A tryptophan on a helix near the N terminus was the most distinctive residue of the site studied on an endonuclease domain-containing protein from Saprospirales. All structures and outcomes described here were computed, and binding was never measured.

Target sequence: MSYKTVLELARWMRTNPTPAEQIFWSKVRNKKFYGLKFYRQYIIEHSNILGSKSFFISDFYCHQGKTIIEIDGDIHHYQMEYDQLREERLIEMEYNILRFENDLVLNNWNAVESELKRKLLL

Starting antibody Fv, numbered sequentially along each chain: VH: QVQLLESGGGLVQPGRSLRLSCAASGFTLNNYYMHWVRQPPGKGLEWVSGSSPGGSSTVYADSVKGRFTISRDSAKNSLHLQMNSLRVEDTALYYCAKVDLFGILGVAKTWAFGIWGQGTMVTVSS VL: AIRMTQSPSSLSASVGDRVTITCRASQSIFDFLNWYQQKPGKAPNLLIYAADKLQSGVPSRFSGSGSGTDFTLTISSLQPEDFATYYCQQGIRDSTTFGGGTKVEIK

Computed backbone of the complex, before any changes:
């Protein structure tokens, strides 16, 4: 997928959020979460092999702690070999990855908030 | 062995209700995205409804919204479809399907149905 | 809802023929397009996911291409077991739609 197509996909996902993404964004947008800036559908170049670039689009991103936030209730369904290699690349780039289940975001924001505070604010 | 087995179909009059069941074996149904897809006799596939892991998020096709309710029974490892106010155009073979694939182009998830049941026939006729 | 238009609705072909089936989405679905094969009396089987990726166990004579709104399924040399109905399906989010299907019949 070219960078142009990745950019178009990220824009589409920002305008077509899932219910959980919509709730998460409503809680963190405009620096509402302890003054921290969050980004939606943040694009990360994770590899460049002989000019061939590959990209990752995170659900949310916060520069504090270089933290990728994934809202994903279906972690058991990943093609684990592919996803493990990409995750290893992101960890090598010193990104921290924080995952929340869809159900938790939809039904228990206090638990999400507590984990965010612990990871981002110490 | 991973299997899906639908039941609860039958012949009903318009305006009546039916409840379909889908029994899963070989995996924990509650951990997966699960959907209902129907096929009218001699016609193509039509997506009906989907349920997220744990059942907290549900989606419906416009043609069934407000009439059909997808649900889960974790104790029975089963998916259900409550069909109210049935119409003649709801006549179809109803499949239960499991999302097996989240493959993609760097990050995005695609929703594909890797495991299907055999279907249960619903006939709505006066 | 995203509409999926599949063409042709049916075709006749001989064993060994190259067969091409098209699917068009009413708006961009990027690469989130899947293909299924269905034989009479049977449930559908996934052939291709994410536009061009073969499902495990699918013969290499099947291929997918396209991105955005226009997608193609190709069978490079039709075999007797390939006479079936083929469906495209968009899988961009938790709701989805199928194309109308293409019936491939023996000539």
């Amino acid at each position: 997928m070219s960078y142009k197509t990745v950019l178009e996909l990220a824009r589409w996902m920002r305008t077509n959020p899932t219910p959980a993404e919509q709730i998460f964004w409503s809680k963190v947008r405009n620096k509402k979460f302890y003054g921290l800036k969050f980004y939606r559908q943040y694009i990360i170049e994770h590899s460049n092999i002989l000019g061939s670039k590959s990209f990752f689009i995170s659900d949310f991103y916060c520069h504090q702690g270089k933290t990728i936030i994934e809202i994903d209730g279906d972690i058991h369904h990943y093609q684990m070999e592919y996803d493990q290699l990409r995750e290893e690349r992101l960890i090598e780039m010193e990104y921290n990855i924080l995952r929340f289940e869809n159900d938790l975001v939809l039904n228990n924001w206090n638990a999400v908030e507590s984990e965010l505070k612990r990871k981002l604010l110490l | 062995q991973v299997q899906l087995l639908e039941s609860g179909g039958g012949l009903v009059q318009p305006g009546r209700s039916l409840r379909l069941s889908c029994a899963a074996s070989g995996f924990t149904l509650n951990n997966y995205y699960m959907h209902w897809v129907r096929q009218p006799p001699g016609k193509g596939l039509e997506w009906v409804s989907g349920s997220s892991p744990g059942g907290s998020s549900t989606v419906y096709a416009d043609s069934v919204k407000g009439r059909f309710t997808i649900s889960r029974d974790s104790a029975k490892n089963s998916l259900h479809l409550q069909m109210n106010s049935l119409r003649v155009e709801d006549t179809a073979l109803y499949y239960c399907a499991k999302v097996d694939l989240f493959g993609i182009l760097g990050v995005a998830k695609t929703w594909a149905f890797g495991i299907w049941g055999q279907g249960t026939m619903v006939t709505v006729s006066s | 809802a995203i509409r999926m238009t599949q063409s042709p609705s049916s075709l006749s072909a001989s064993v060994g023929d190259r067969v091409t089936i098209t699917c068009r989405a009413s708006q961009s679905i990027f690469d989130f397009l899947n293909w299924y094969q269905q034989k009479p009396g049977k449930a559908p089987n996934l052939l291709i996911y994410a536009a061009d990726k073969l499902q495990s166990g699918v013969p290499s004579r099947f291929s997918g291409s396209g991105s955005g709104t226009d997608f193609t399924l190709t069978i490079s040399s039709l075999q007797p077991e390939d006479f079936a109905t083929y469906y495209c399906q968009q899988g961009i989010r938790d709701s989805t739609t199928f194309g109308g299907g293409t019936k491939v019949e023996i000539k």

That tryptophan, target Trp12, lay against light-chain Phe30, Ile92 and Arg93, with light-chain Phe32 on nearby target Leu9. From CDR-H3, heavy-chain Val107 reached target strand residues Phe56 and Ile57, while heavy-chain Phe102 met target His77.

In the first trial, heavy-chain S56G/L101F/K109F was predicted to bind worse than the starting design. The original residues had only grazed the target, Lys109 doing so at target Ile71 and Asp72. The variant could not be placed reliably, so its contacts offered no explanation, and it was dropped.

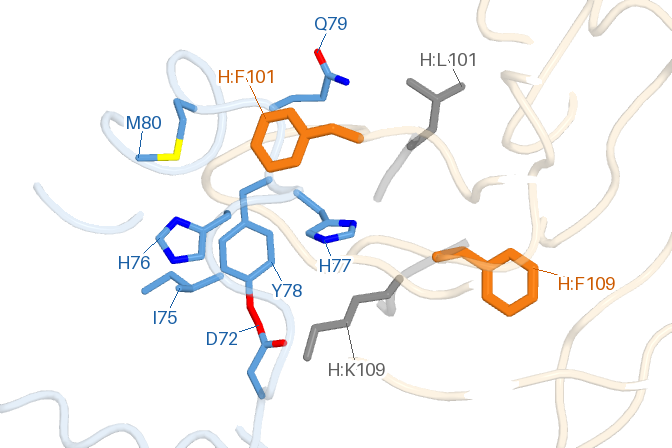
Heavy-chain K109F and L101F, laid onto the earlier pose near target Asp72 and Gln79, with old side chains gray, new ones orange and target residues blue. In every panel, a dashed line is a polar contact in that particular model; the text follows the consensus of the predictions, so the two can differ.

Heavy-chain P53G/F102K was expected to help and became the best design so far. Lys102 gave up the phenylalanine's contact with target His77. Position 53 still only brushed target Asp103, but the backbone of heavy-chain Gly54 gained a hydrogen bond to that residue. Removing proline may have let CDR-H2 adjust, although neither mutation was tested alone.

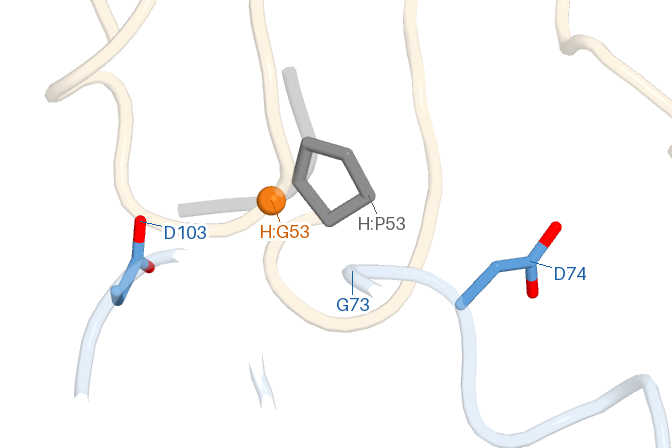
Heavy-chain P53G beside target Gly73, Asp74 and Asp103.

Heavy-chain L105D with light-chain F30W was predicted to bind more tightly and was kept. Trp30 preserved the aromatic packing against target Glu8, Leu9 and Trp12 and added a hydrogen bond to the target Thr5 backbone, which a phenyl ring cannot donate. Asp105 stayed peripheral. Elsewhere, heavy-chain Val107 formed a backbone hydrogen bond with target Ile57, and heavy-chain Lys109 a salt bridge with target Asp83, so the gain had several possible sources.

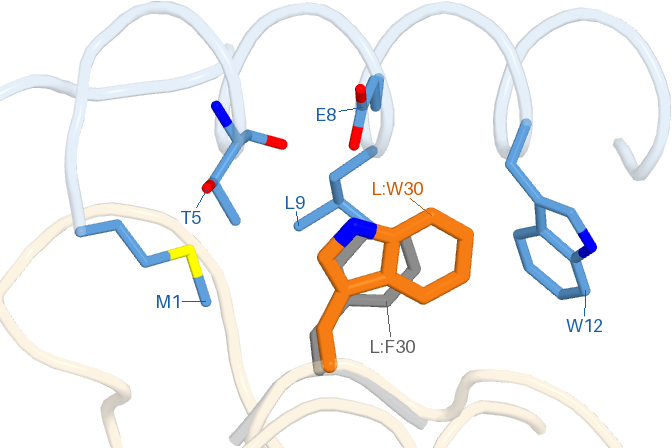
Light-chain F30W among target Thr5, Glu8, Leu9 and Trp12.

The calculation favored heavy-chain G103M/A108G, which was carried forward. Methionine supplied a flexible side chain that lay against target Tyr82 and Arg86, where glycine had offered little, while Gly108 lost a faint contact with target Leu9. The backbone bond to target Ile57 passed from heavy-chain Val107 to Gly106, and the salt bridge to target Asp83 disappeared, suggesting that the loop had resettled.

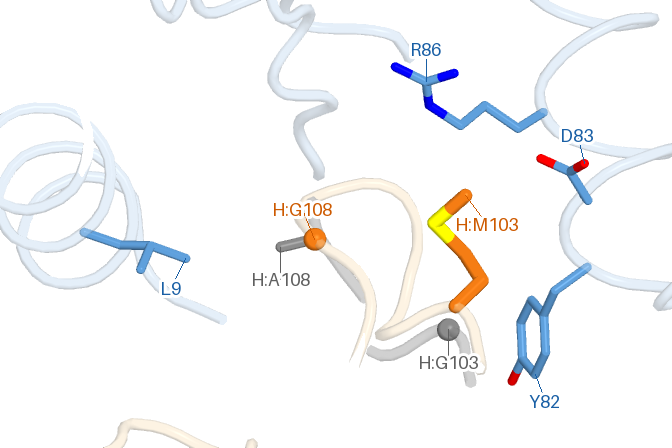
Heavy-chain G103M and A108G with target Leu9, Tyr82, Asp83 and Arg86.

Heavy-chain S52H/G106A/K109T was expected to be a far weaker binder and was discarded. His52 lost serine's hydrogen bond to target Asp103, and the short, neutral Thr109 lost lysine's salt bridge to target Asp72. Ala106 contacted target Phe56 and Tyr82 but lacked glycine's backbone bonds to target Ile57 and Arg86. Any of these polar losses could have contributed.

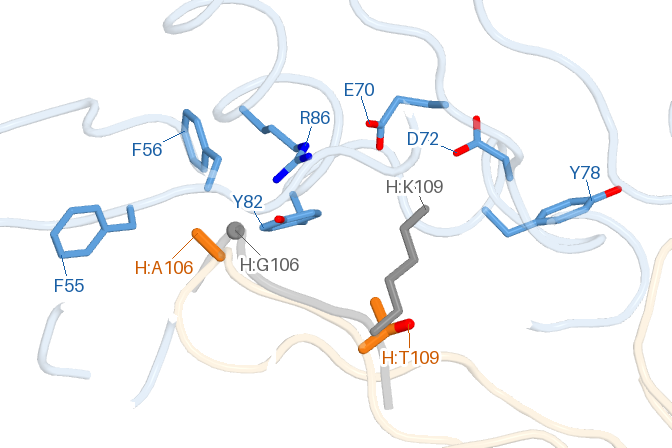
Heavy-chain G106A and K109T near target Phe56, Asp72, Tyr82 and Arg86.

Heavy-chain Y32L/I104V/V107K was predicted to bind better and became the best design so far. Lys107 kept valine's contacts with target Met1 and Ile57 and exchanged target Leu9 for Val6, presumably using its hydrocarbon stem. Leu32 surrendered tyrosine's contacts with target Asp74 and His77, and Val104 made no lasting contact. Heavy-chain Tyr33 and light-chain Trp30 gained packing, but other contacts were lost, leaving no clear cause for the improvement.

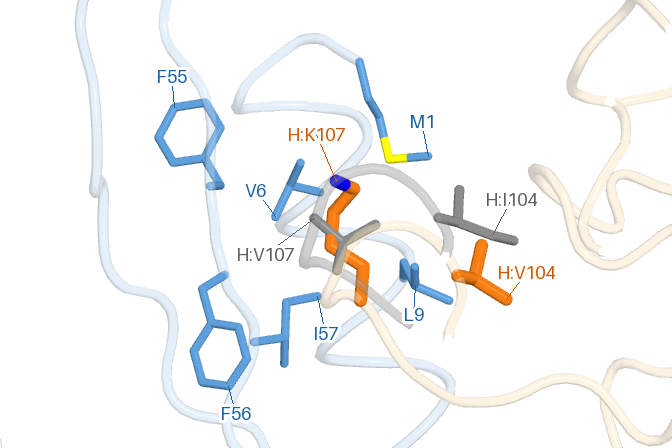
Heavy-chain V107K and I104V with target Met1, Val6, Leu9 and Ile57.

Heavy-chain G54N with light-chain I92T was strongly disfavored by the calculation and set aside. Position 54 remained at the fringe of target Asn107, and Thr92 still touched target Trp12. However, light-chain Trp30 lost its bond to target Thr5, and light-chain Arg93 left target Thr18. A smaller, more polar neighbor may have suited the target tryptophan poorly, though losing the glycine could also have mattered.

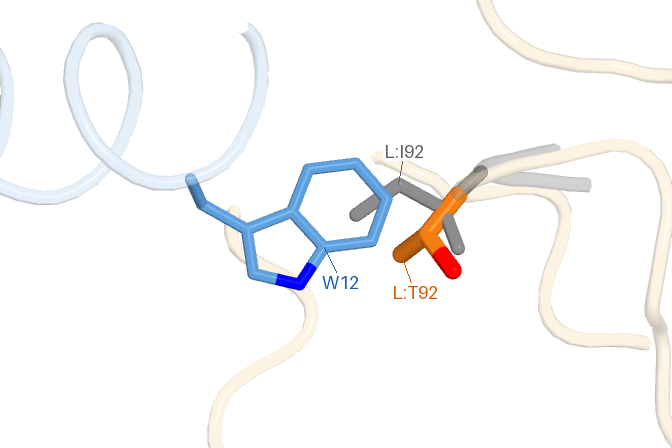
Light-chain I92T against target Trp12.

Light-chain Y49L/R93N was predicted to bind far more weakly and was not kept. Arg93 had spanned target Trp12 and Thr18 and hydrogen-bonded to the target Asn16 backbone, whereas the shorter asparagine retained only the tryptophan contact. Leu49 lost tyrosine's marginal contact with target Met80, and heavy-chain Lys109 switched its salt bridge from target Asp72 to Glu21. Lost reach at position 93 was a plausible cause, but it was not isolated.

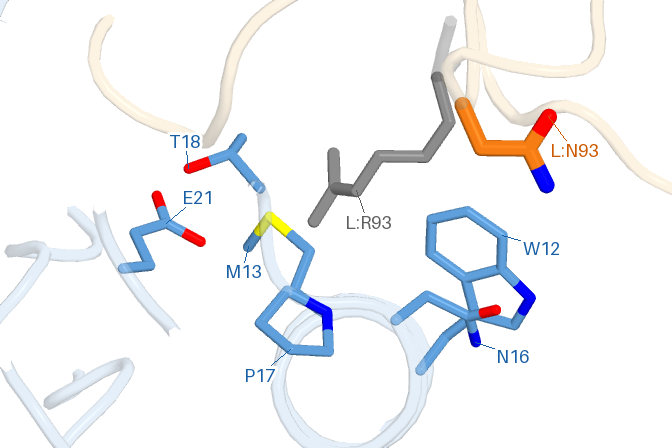
Light-chain R93N with target Trp12, Asn16, Thr18 and Glu21.

Light-chain F32D/Y49R was expected to hurt greatly and was rejected. Phe32 had rested on target Leu9, and Tyr49 had skimmed target Met80. A carboxylate would be a poor partner for leucine, but with no dependable placement of the variant, that explanation remained an inference.

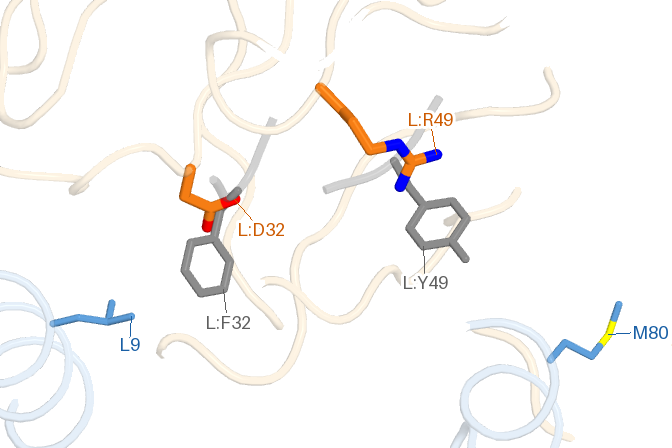
Light-chain F32D and Y49R with target Leu9 and Met80.

Heavy-chain N31K/S56Q was predicted to bind about as well as the best design so far, which stayed in place. Lys31 kept the contact with target Asp103 and added a salt bridge to target Glu101, while Gln56 lay against target Leu106 and hydrogen-bonded to target Asn107. The cost of stripping water from these polar groups may have offset the new contacts.

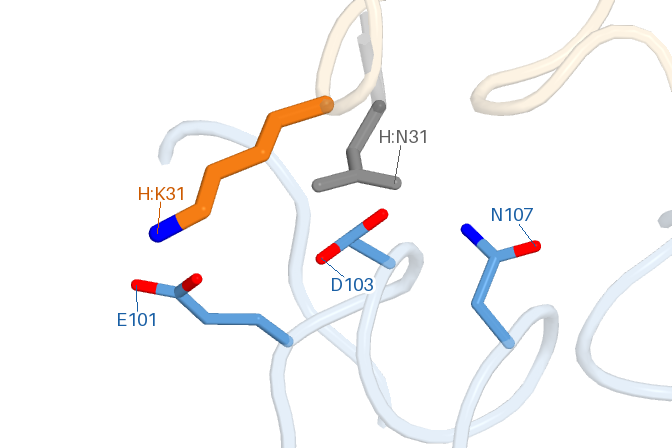
Heavy-chain N31K near target Glu101, Asp103 and Asn107.

Heavy-chain Y33G/S52A with light-chain D31F was predicted to bind much worse and was dropped. Gly33 lost the tyrosine's packing against target Asn102, position 52 had no stable contact before or after, and Phe31 pressed more closely on target Met1. The antibody also shifted on the target, perhaps for lack of the tyrosine's support, although the mutations could not be separated.

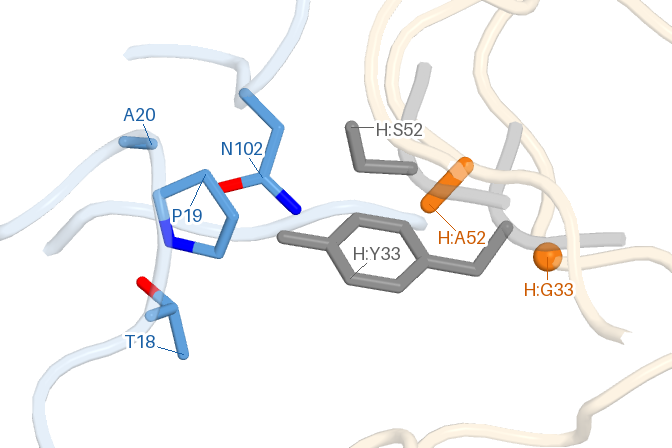
Heavy-chain Y33G and S52A with target Thr18, Pro19 and Asn102.

Heavy-chain D105L/K107V, restoring two starting residues, was expected neither to help nor to hurt and was not adopted. Leu105 lost aspartate's contact with target Tyr82, and Val107 met target Leu9 instead of Val6 while keeping target Met1 and Ile57. Neither charge therefore appeared essential, unless opposing effects had cancelled.

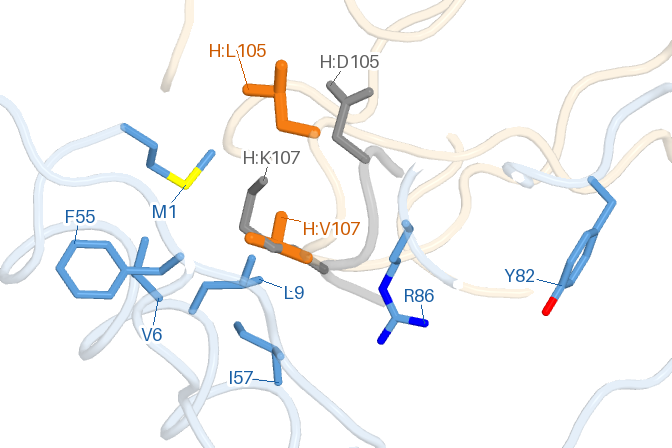
Heavy-chain K107V and D105L among target Met1, Val6, Leu9, Ile57 and Tyr82.

The calculation was roughly indifferent to heavy-chain M103E with light-chain W30F, so the best design so far stood. Glu103 packed against target Tyr82, which methionine had by then left, but approached the like charge of target Asp83. Phe30 lost the hydrogen bond to target Thr5 yet still covered target Glu8, Leu9 and Trp12, suggesting that the bond was dispensable in this combination.

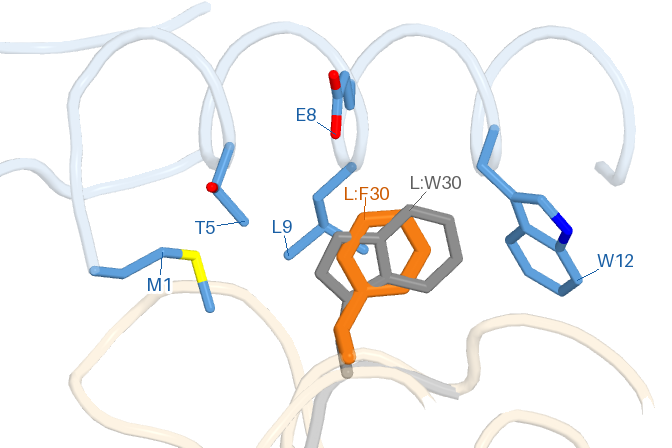
Light-chain W30F beside target Thr5, Glu8, Leu9 and Trp12.

Heavy-chain W111H/I115L with light-chain Q27M was expected to be a stronger binder and was retained. Met27 reached target Trp12, whereas glutamine had made no consistent contact. His111 lost tryptophan's contact with target Thr18, and position 115 stayed off the target. Methionine packs well against aromatic rings and may have supplied the gain, although it was not tested alone.

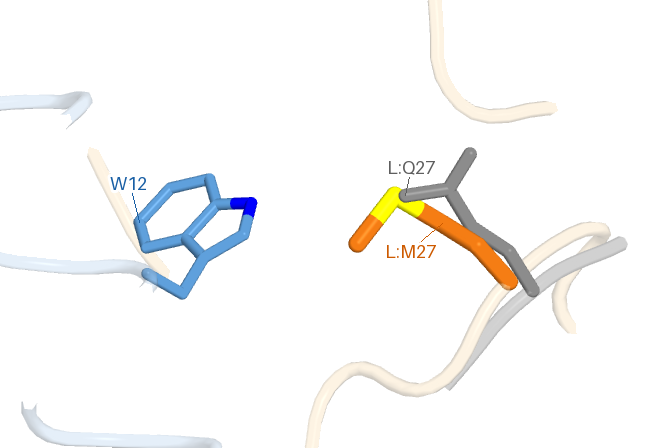
Light-chain Q27M next to target Trp12.

This design was the best overall, with a confidently modelled interface and far better predicted binding than the start. It carried heavy-chain Y32L/P53G/F102K/G103M/I104V/L105D/V107K/A108G/W111H/I115L and light-chain Q27M/F30W.

Final sequence: VH: QVQLLESGGGLVQPGRSLRLSCAASGFTLNNLYMHWVRQPPGKGLEWVSGSSGGGSSTVYADSVKGRFTISRDSAKNSLHLQMNSLRVEDTALYYCAKVDLKMVDGKGKTHAFGLWGQGTMVTVSS VL: AIRMTQSPSSLSASVGDRVTITCRASMSIWDFLNWYQQKPGKAPNLLIYAADKLQSGVPSRFSGSGSGTDFTLTISSLQPEDFATYYCQQGIRDSTTFGGGTKVEIK

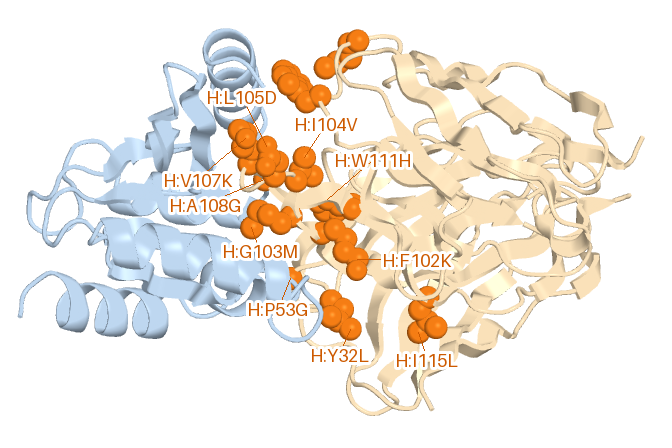
The final complex, with the target pale blue, the binder pale orange and side chains that differ from the start as orange spheres.

Taken together, the predictions favored enclosing target Trp12 and Leu9 with light-chain side chains: aromatic rings at 30 and 32, nonpolar residues at 27 and 92, and an arginine at 93 long enough to reach target Asn16 and Glu21. In the heavy chain, they favored glycine at 106 for backbone pairing with target Ile57, hydrocarbon packing from lysine or valine at 107, lysine at 109 opposite target Asp72, and tyrosine at 33 beside target Asn102. Heavy-chain position 103 accepted methionine or glutamate near target Tyr82. They disfavored combinations that made light-chain 32 or 92 polar, shortened light-chain Arg93, or replaced heavy-chain Tyr33, Gly106 or Lys109, and extra polar contacts around target Glu101 and Asn107 brought no evident benefit. Because every trial combined mutations, each of these preferences remained an inference.